# A nanobody against a bacterial methyltransferase domain: chemistry along an exposed strand

## The site and the starting design

The target is a methyltransferase domain-containing protein from Bacteria. The site poses a mixed chemical problem. Leu43, Ile45 and Leu69 form a greasy strip on its strands, with Leu34 and Leu52 on nearby helices, but charged Arg41, Glu40 and Asp70 lie close by. A binder must cover the hydrophobic surface without leaving those charges unanswered.

Target sequence: MATLEFGEEGARQVERTYATPDVVAQRAQVLALLAPQAGERVLDIGSGPGYLAESIADAVGPTGAVHGLDPSEAMNALAKARCTSRPWVHIQ

The starting binder was a nanobody, a single antibody domain that binds mainly through three variable loops, CDR1 to CDR3. Numbering here runs sequentially along each chain.

Starting nanobody: QVQLVESGGGPVEAGGSLRLSCAASGRISDDYIMAWFRQAPGKEREFLSVLLRSWGFTSIADSVKGRFTMSRDPAKITVYLQMNGLKPEDTAVYYCAAADRNTVVRSNFAASYDDWGQGTQVTVSS

Folding the sequences together gives this model.
């Protein structure tokens, strides 16, 4: 059970961290190695603010699924907002 | 080093129910991903469901949604597949599979799983 331990300012700071060039490059490398295909079902354990889940969702498309799991309710709120246009993404 | 043993299969009439069990032993933790697959004669293995014990997470394939449910024993490293409304097309060998946790997993891919049981036969007569 996740509790809300993370404020809006903390969430904005995490978002800035996830936009740094090193983190962006790491996500790109994970995507390249995973090579998700249309229709696949992917679990993203520790999905945080949802950047990787968003990219995987675009690759698997609406015939697939992405389940993003994170214990932080604040992170889950960010991930849901990021992925709102992709109903095949399930954040919890 | 992980051993998986399925049980609970057998003959059943159409419309009936079965509950499959998969007992896990050896070096296994709450972080393991566990799944059910099945293989009908002449077909490739088909993903049915996945469970993450440490997260209390389950997901089920659309083809069996509403009829099959995956669950776990909270006290043991055992998972179940409850199968209701069985049809002759459900006839197959049913396999339990497990993998050590990764951060990102293609859950419906058989190659994602390191350990497999020997399978249990389910035969649904009309």
């Amino acid at each position: 059970m996740a509790t809300l331990e993370f404020g809006e300012e903390g969430a904005r700071q995490v978002e800035r961290t996830y936009a740094t060039p090193d983190v962006v490059a790491q996500r790109a490398q994970v995507l390249a190695l995973l090579a998700p295909q249309a229709g696949e079902r992917v679990l993203d354990i520790g999905s945080g603010p949802g950047y990787l889940a968003e990219s995987i969702a675009d690759a698997v498309g609406p015939t697939g699924a992405v389940h993003g799991l994170d214990p932080s309710e604040a992170m889950n709120a960010l991930a849901k907002a990021r992925c709102t246009s992709r109903p095949w993404v399930h954040i919890q | 080093q992980v051993q998986l043993v399925e049980s609970g299969g057998g003959p059943v009439e159409a419309g009936g129910s079965l509950r499959l069990s998969c007992a896990a032993s050896g070096r296994i933790s709450d972080d393991y991903i566990m799944a059910w697959f099945r293989q009908a004669p002449g077909k490739e293995r088909e993903f049915l469901s996945v469970l993450l014990r440490s997260w209390g997470f389950t997901s089920i394939a659309d083809s069996v949604k509403g009829r099959f449910t995956m669950s776990r024993d909270p006290a043991k490293i055992t998972v179940y597949l409850q199968m209701n409304g069985l049809k002759p097309e459900d006839t197959a060998v049913y396999y339990c599979a497990a993998a050590d946790r990764n951060t990102v997993v293609r859950s419906n891919f058989a190659a994602s799983y390191d350990d497999w049981g020997q399978g249990t036969q389910v035969t649904v007569s009309s």

In its model, CDR3 ran alongside the target's strand, with backbone hydrogen bonds from Thr103 to Ile45, Val105 to Leu43 and Ser107 to Arg41. CDR2 supplied Leu52, Trp55 and Phe57 to the greasy strip, while Arg106 formed a salt bridge with Glu40. Every structure and every verdict on binding below came from computation; nothing was tested at the bench.

## The CDR3 strand and its CDR1 neighbor

Trial 1 made one CDR3 mutation, Asn102 to Gln. The variant was a better predicted binder and became the working design. Both the old and new side chains only grazed the target's Ile45, so the contacts do not explain the gain.

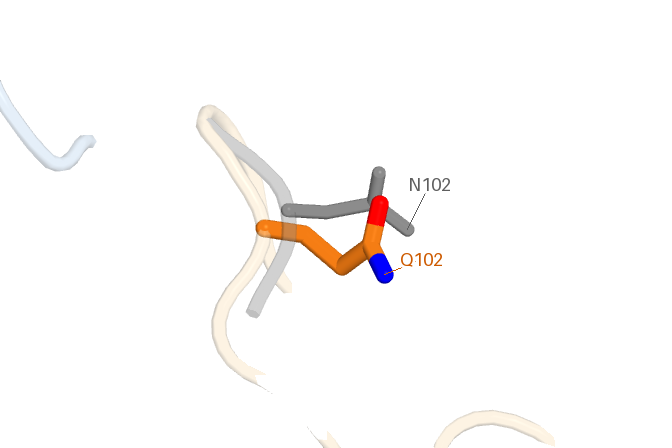
Close-up of Asn102 to Gln, with the old side chain in gray and the new one in orange; target residues would be blue, but none is close enough to be drawn. Dashes in these pictures mark polar contacts in a single prediction; the text goes by what most predictions agree on, which may be fewer bonds.

Trial 2 combined Ile33 to Gly in CDR1 with Thr103 to Val in CDR3. The pair was predicted to be very harmful, and the working design stayed as it was. Ile33 had made slight contact with the target's Ile45, and Thr103 had paired with it through the backbone. The variant had no dependable predicted placement, so its contacts cannot be read. Glycine's lack of a side chain may have cost hydrophobic cover, but the trial does not separate the two mutations.

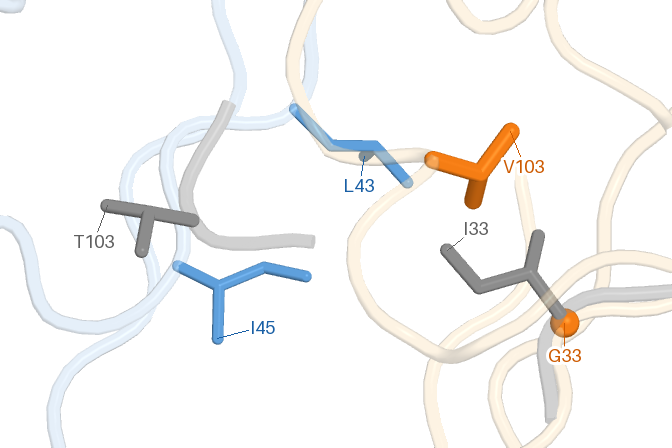
Close-up of Ile33 to Gly and Thr103 to Val, with the variant laid onto the earlier design's pose, near target residues Leu43 and Ile45.

Trial 3 changed two more CDR3 residues, Val104 to Leu and Arg106 to Lys. The result ranked higher in the predictions and was carried forward. Val104 had touched only the target's Leu34; Leu104 also reached Asp44 and Leu52. Lys106 kept the salt bridge with Glu40 and hydrogen-bonded to the backbone of Ala35 as well as Leu34. Leucine's larger hydrophobic surface probably helped, though the share owed to lysine is unknown.

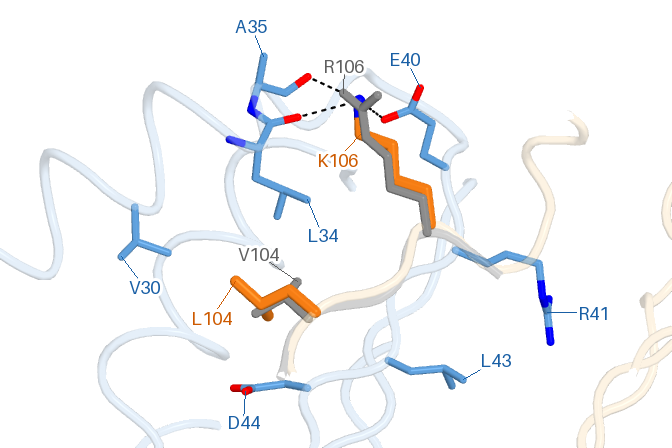
Close-up of Val104 to Leu and Arg106 to Lys, with target residues including Leu34, Glu40, Leu43 and Asp44.

## The CDR2 aromatic and the CDR3 arm

Trial 4 paired Phe57 to Tyr in CDR2 with Thr103 to Met in CDR3. This was a poorer predicted binder, and it was set aside. Tyr57 still covered the target's Leu43, His67 and Leu69 and gained a hydrogen bond to His67, but it lost contact with Gln92. Met103 kept the backbone pairing to Ile45. A polar hydroxyl may suit this largely greasy patch less well, although Met103 could equally be to blame.

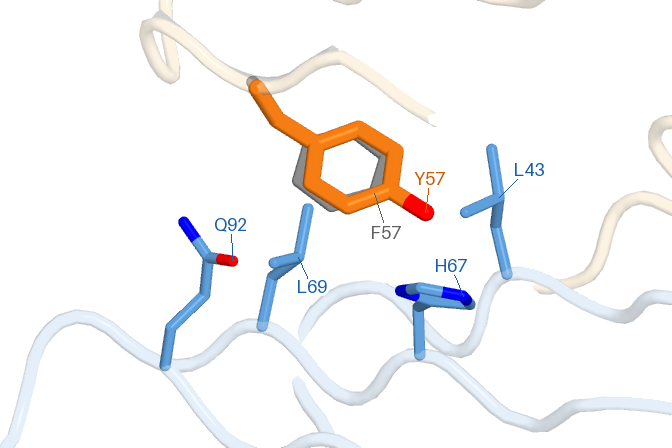
Close-up of Phe57 to Tyr, with target residues Leu43, His67, Leu69 and Gln92.

Trial 5 introduced Leu104 to Met and Lys106 to Leu, both in CDR3. The predicted ranking fell steeply, so the working design was unchanged. Leu104 had rested against the target's Leu34, Asp44 and Leu52, while Lys106 had held Glu40. No trustworthy pose emerged for the variant. An uncharged leucine cannot form a salt bridge with Glu40, which may account for part of the loss.

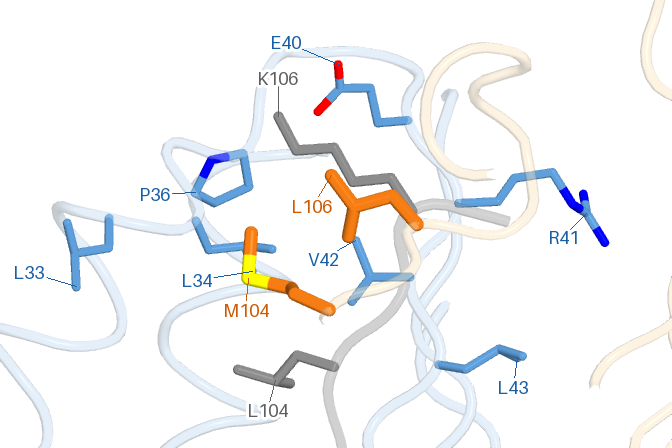
Close-up of Leu104 to Met and Lys106 to Leu, with the variant laid onto the earlier design's pose, near target residues including Leu34, Glu40 and Leu43.

Trial 6 joined Phe57 to Lys in CDR2 with Ser107 to Tyr in CDR3. It was a far poorer predicted binder and was not kept. Lys57 retained only Gln92 of the four target residues Phe57 had covered. Tyr107 spread over Arg41, Val42, Leu43 and His67, yet Asn108 lost its contacts with Gly39 and Glu40, and Phe47 came away from Arg41. A charged lysine is probably a poor match for the greasy strip, but the tyrosine may also have contributed.

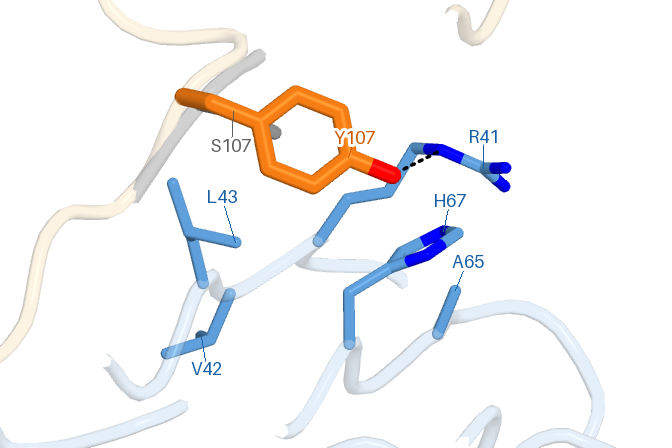
Close-up of Ser107 to Tyr, with target residues Arg41, Val42, Leu43, Ala65 and His67.

Trial 7 tested Thr58 to Ile in CDR2 by itself. It was predicted to be harmless, ranking level with the working design, which was retained. Neither side chain made a lasting contact with the target, which fits the lack of effect.

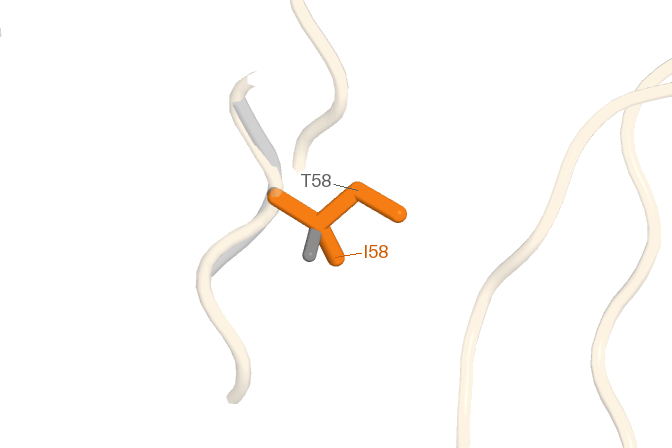
Close-up of Thr58 to Ile, with no target residue close enough to be drawn.

Trial 8 put Lys106 to Arg together with Ser107 to Gly in CDR3. The combination was predicted to be very harmful and went no further. Arg106 preserved the salt bridge with the target's Glu40 but lost the hydrogen bond to Ala35. Gly107 gave up both the backbone pairing and the side-chain hydrogen bond to Arg41, pairing with Leu43 instead. Glycine has no side chain to make that second bond, a plausible part of the loss.

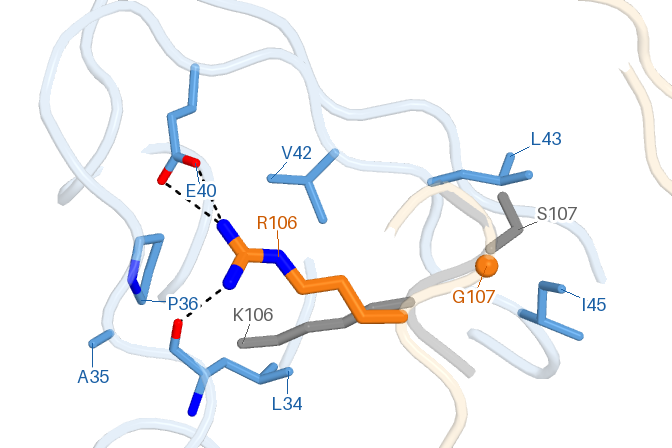
Close-up of Lys106 to Arg and Ser107 to Gly, with the old binder laid onto the new pose, near target residues including Leu34, Glu40, Leu43 and Ile45.

## The greasy strip and the acidic corner

Trial 9 brought in Leu52 to Phe in CDR2 and Phe109 to Arg in CDR3. The variant ranked higher in the predictions and became the working design. The binder's Leu52 had covered the target's Leu43 and Ile45; Phe52 covered Ile45 and Leu69. Arg109 formed a new salt bridge with Glu40, where Phe109 had made no steady contact. Opposite charges offer a sensible reason for the gain, but the contribution of Phe52 was not isolated.

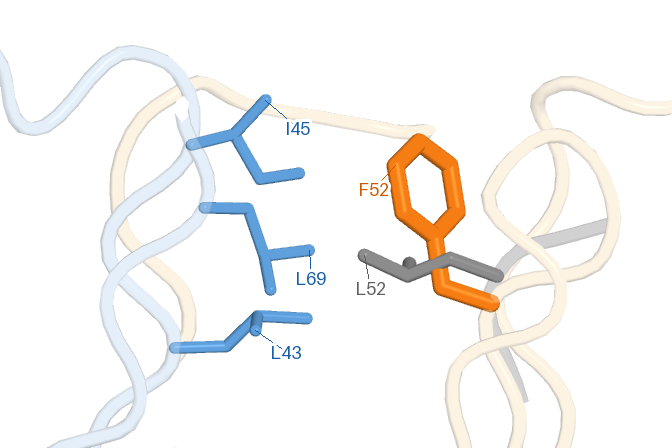
Close-up of Leu52 to Phe, with target residues Leu43, Ile45 and Leu69.

Trial 10 coupled Trp55 to Phe in CDR2 with Tyr113 to Trp in CDR3. It ranked about level with the working design, which stayed in place. Phe55 covered the same target residues as Trp55: Leu69, Asp70 and Pro71. Position 113 touched nothing steadily before or after. The preserved aromatic contacts fit the flat result.

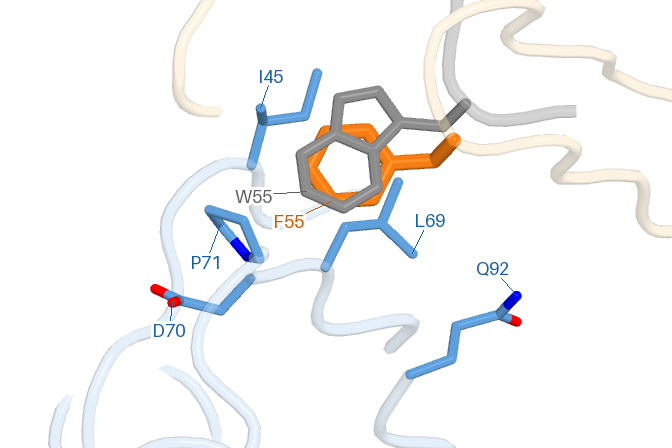
Close-up of Trp55 to Phe, with target residues Ile45, Leu69, Asp70, Pro71 and Gln92.

Trial 11 changed Arg101 to Lys and Ser107 to Asp, both in CDR3. This was a poorer predicted binder, so neither mutation was kept. Lys101 barely met the target's Ile45, which Arg101 had covered. Asp107 gained a salt bridge with Arg41 but lost the side-chain hydrogen bond to that residue's backbone. The new charge pair evidently did not offset the pair's combined cost.

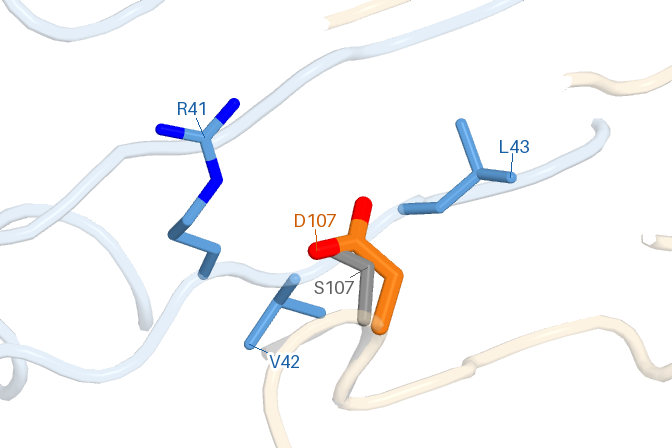
Close-up of Ser107 to Asp, with target residues Arg41, Val42 and Leu43.

Trial 12 united Trp55 to Phe in CDR2 with Ser107 to Thr in CDR3. The result was a better predicted binder and was carried forward. Phe55 held the target's Leu69, Asp70 and Pro71 and added a hydrogen bond from its own backbone to Gln92. Thr107 kept both of serine's hydrogen bonds to Arg41, as its hydroxyl would allow. Which mutation brought the gain remains open.

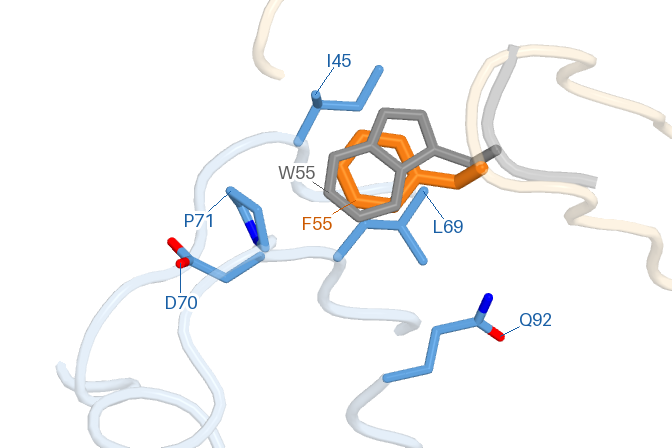
Close-up of Trp55 to Phe, with target residues Ile45, Leu69, Asp70, Pro71 and Gln92.

## Loop positions around the contact surface

Trial 13 set Thr58 to Ile in CDR2 beside Thr103 to Ser in CDR3. The pair was predicted to be harmless, and the working design did not change. Position 58 again lacked a steady target contact, while Ser103 kept the backbone pairing with Ile45. That unchanged pairing is consistent with the result.

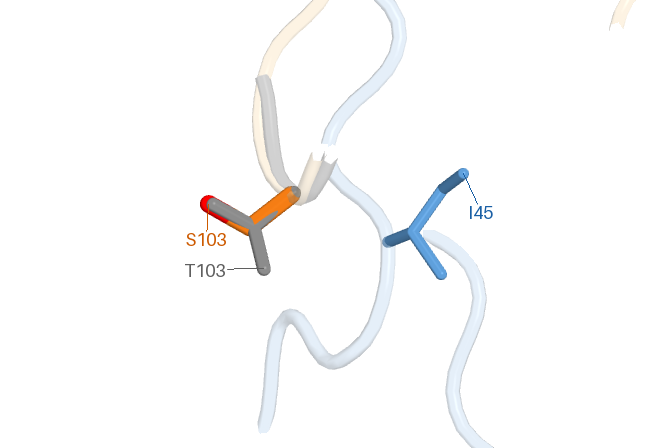
Close-up of Thr103 to Ser, with target residue Ile45.

Trial 14 matched Gly56 to Ser in CDR2 with Thr103 to Ser in CDR3. Again there was no real predicted change, and the working design remained. Ser56 merely brushed the target's Gln92, and Ser103 preserved the pairing with Ile45. So small a difference in contact fits the outcome.

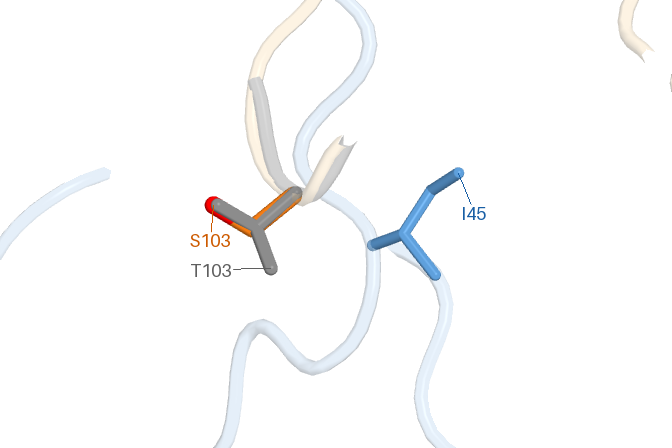
Close-up of Thr103 to Ser, with target residue Ile45.

Trial 15 altered Met34 to Phe in CDR1 and Arg53 to Glu in CDR2. The variant ranked about the same in the predictions and was not adopted. None of these side chains, old or new, held the target steadily, so little effect on binding would be expected.

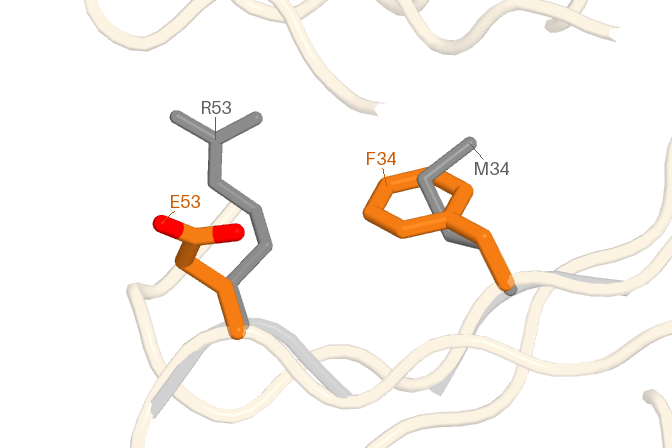
Close-up of Met34 to Phe and Arg53 to Glu, with no target residue close enough to be drawn.

## Where the loops meet the charged edge

Trial 16 linked Phe55 to Val in CDR2 with Asn108 to Leu in CDR3. It was predicted to be very harmful and was dropped. Val55 only grazed the target's Leu69, losing Asp70, Pro71 and the bond to Gln92. Leu108 still covered Arg41 but lost its hydrogen bonds to the backbones of Gly39 and Arg41. Leucine's side chain cannot hydrogen-bond, and valine is smaller than phenylalanine; either change could have hurt.

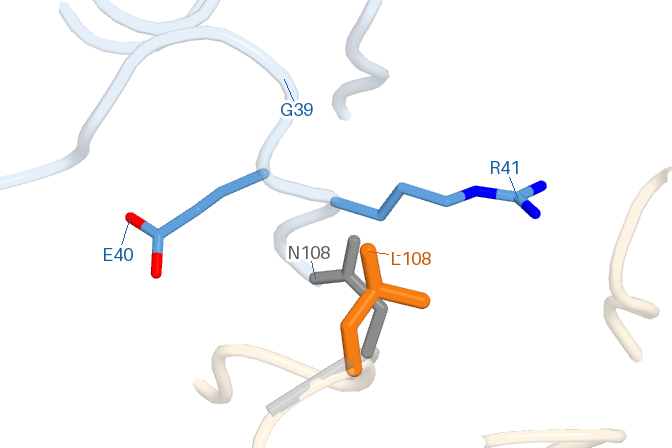
Close-up of Asn108 to Leu, with target residues Gly39, Glu40 and Arg41.

Trial 17 combined Phe52 to Met in CDR2 with Lys106 to Thr in CDR3. The double mutant ranked lower in the predictions, leaving the working design as it was. Met52 kept the target's Ile45 but lost Leu69. Thr106 still touched Glu40, without the salt bridge or the hydrogen bonds to Leu34 and Ala35. Losing lysine's positive charge beside Glu40 was a likely cost, though not necessarily the only one.

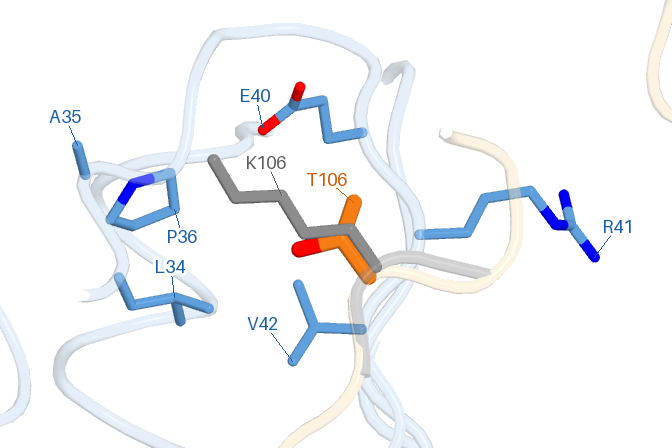
Close-up of Lys106 to Thr, with target residues including Leu34, Ala35, Glu40 and Arg41.

Trial 18 placed Thr107 to Asp alongside Arg109 to Tyr in CDR3. This was a far poorer predicted binder and was rejected. Asp107 formed a salt bridge with the target's Arg41 but lost threonine's hydrogen bond to its backbone. Tyr109 could hydrogen-bond to Glu40 but not replace arginine's salt bridge. Asn108 also lost its contacts with Gly39 and Glu40. The missing positive charge probably mattered, but the mutations acted together.

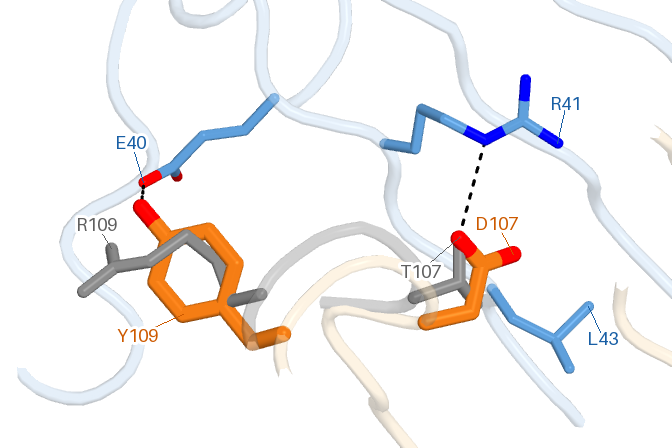
Close-up of Thr107 to Asp and Arg109 to Tyr, with target residues Glu40, Arg41 and Leu43.

Trial 19 joined Ile33 to Ala in CDR1 with Phe57 to Leu in CDR2. The predicted ranking dropped sharply, and the mutations were not kept. Ala33 lost the contact Ile33 had made with the target's Leu43. Leu57 kept His67 but lost Leu43 and Leu69, and Phe52 shifted from Ile45 and Leu69 to Leu43. Two smaller side chains probably left the greasy strip less well covered.

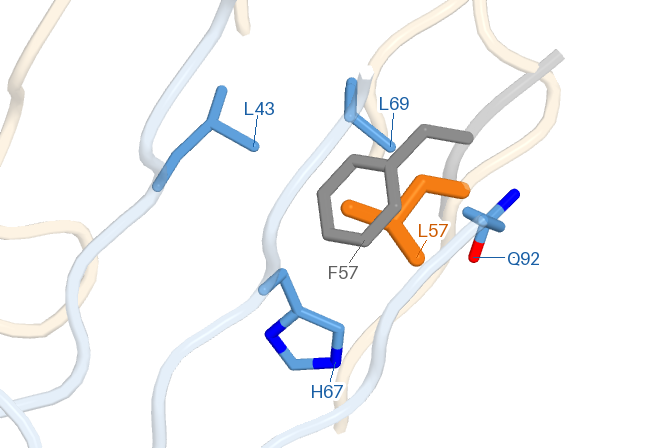
Close-up of Phe57 to Leu, with target residues Leu43, His67, Leu69 and Gln92.

## The final complex

The best design overall was the one carried forward from trial 12, a far better predicted binder than the starting nanobody. It differed from the start by Leu52 to Phe, Trp55 to Phe, Asn102 to Gln, Val104 to Leu, Arg106 to Lys, Ser107 to Thr and Phe109 to Arg.

Final nanobody: QVQLVESGGGPVEAGGSLRLSCAASGRISDDYIMAWFRQAPGKEREFLSVLFRSFGFTSIADSVKGRFTMSRDPAKITVYLQMNGLKPEDTAVYYCAAADRQTLVKTNRAASYDDWGQGTQVTVSS

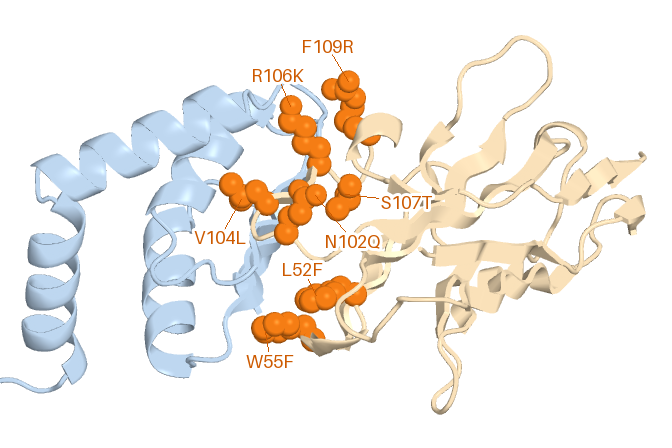
The whole final complex, with the target in pale blue, the binder in pale orange and the side chains that differ from the start as orange spheres.

## What this target wants from a binder

The predictions favor a CDR3 that pairs with the target's strand at Arg41, Leu43 and Ile45. At position 103, serine served as well as threonine. Position 107 appears to suit a small side chain with a hydroxyl: glycine, tyrosine and aspartate all appeared in poorer variants, though always with a second mutation.

For the greasy strip, they favor aromatic residues at CDR2 positions 52, 55 and 57, with phenylalanine in all three in the best design. Ile33 and Leu104 add hydrophobic cover, and shrinking Ile33 looks risky. Replacing Phe57 with lysine, leucine or tyrosine coincided with losses, but no trial tested that position alone.

Beside Glu40, the predictions favor positive charge at 106 and 109. Lysine and arginine both formed the salt bridge at 106, and uncharged replacements at either position accompanied losses. Asn108 is worth keeping for its hydrogen bonds to the target's backbone, with the caution that its replacement was tested only alongside a change at 55.

Position 58 tolerated isoleucine, which offers freedom but no evident gain. Glutamine at 102 was predicted to help on its own, for reasons the contacts do not reveal. The broad advice is to cover the strip with large hydrophobic side chains, answer Glu40 with positive charge, and avoid trading an established hydrogen bond for a new charge pair, as aspartate did at 107.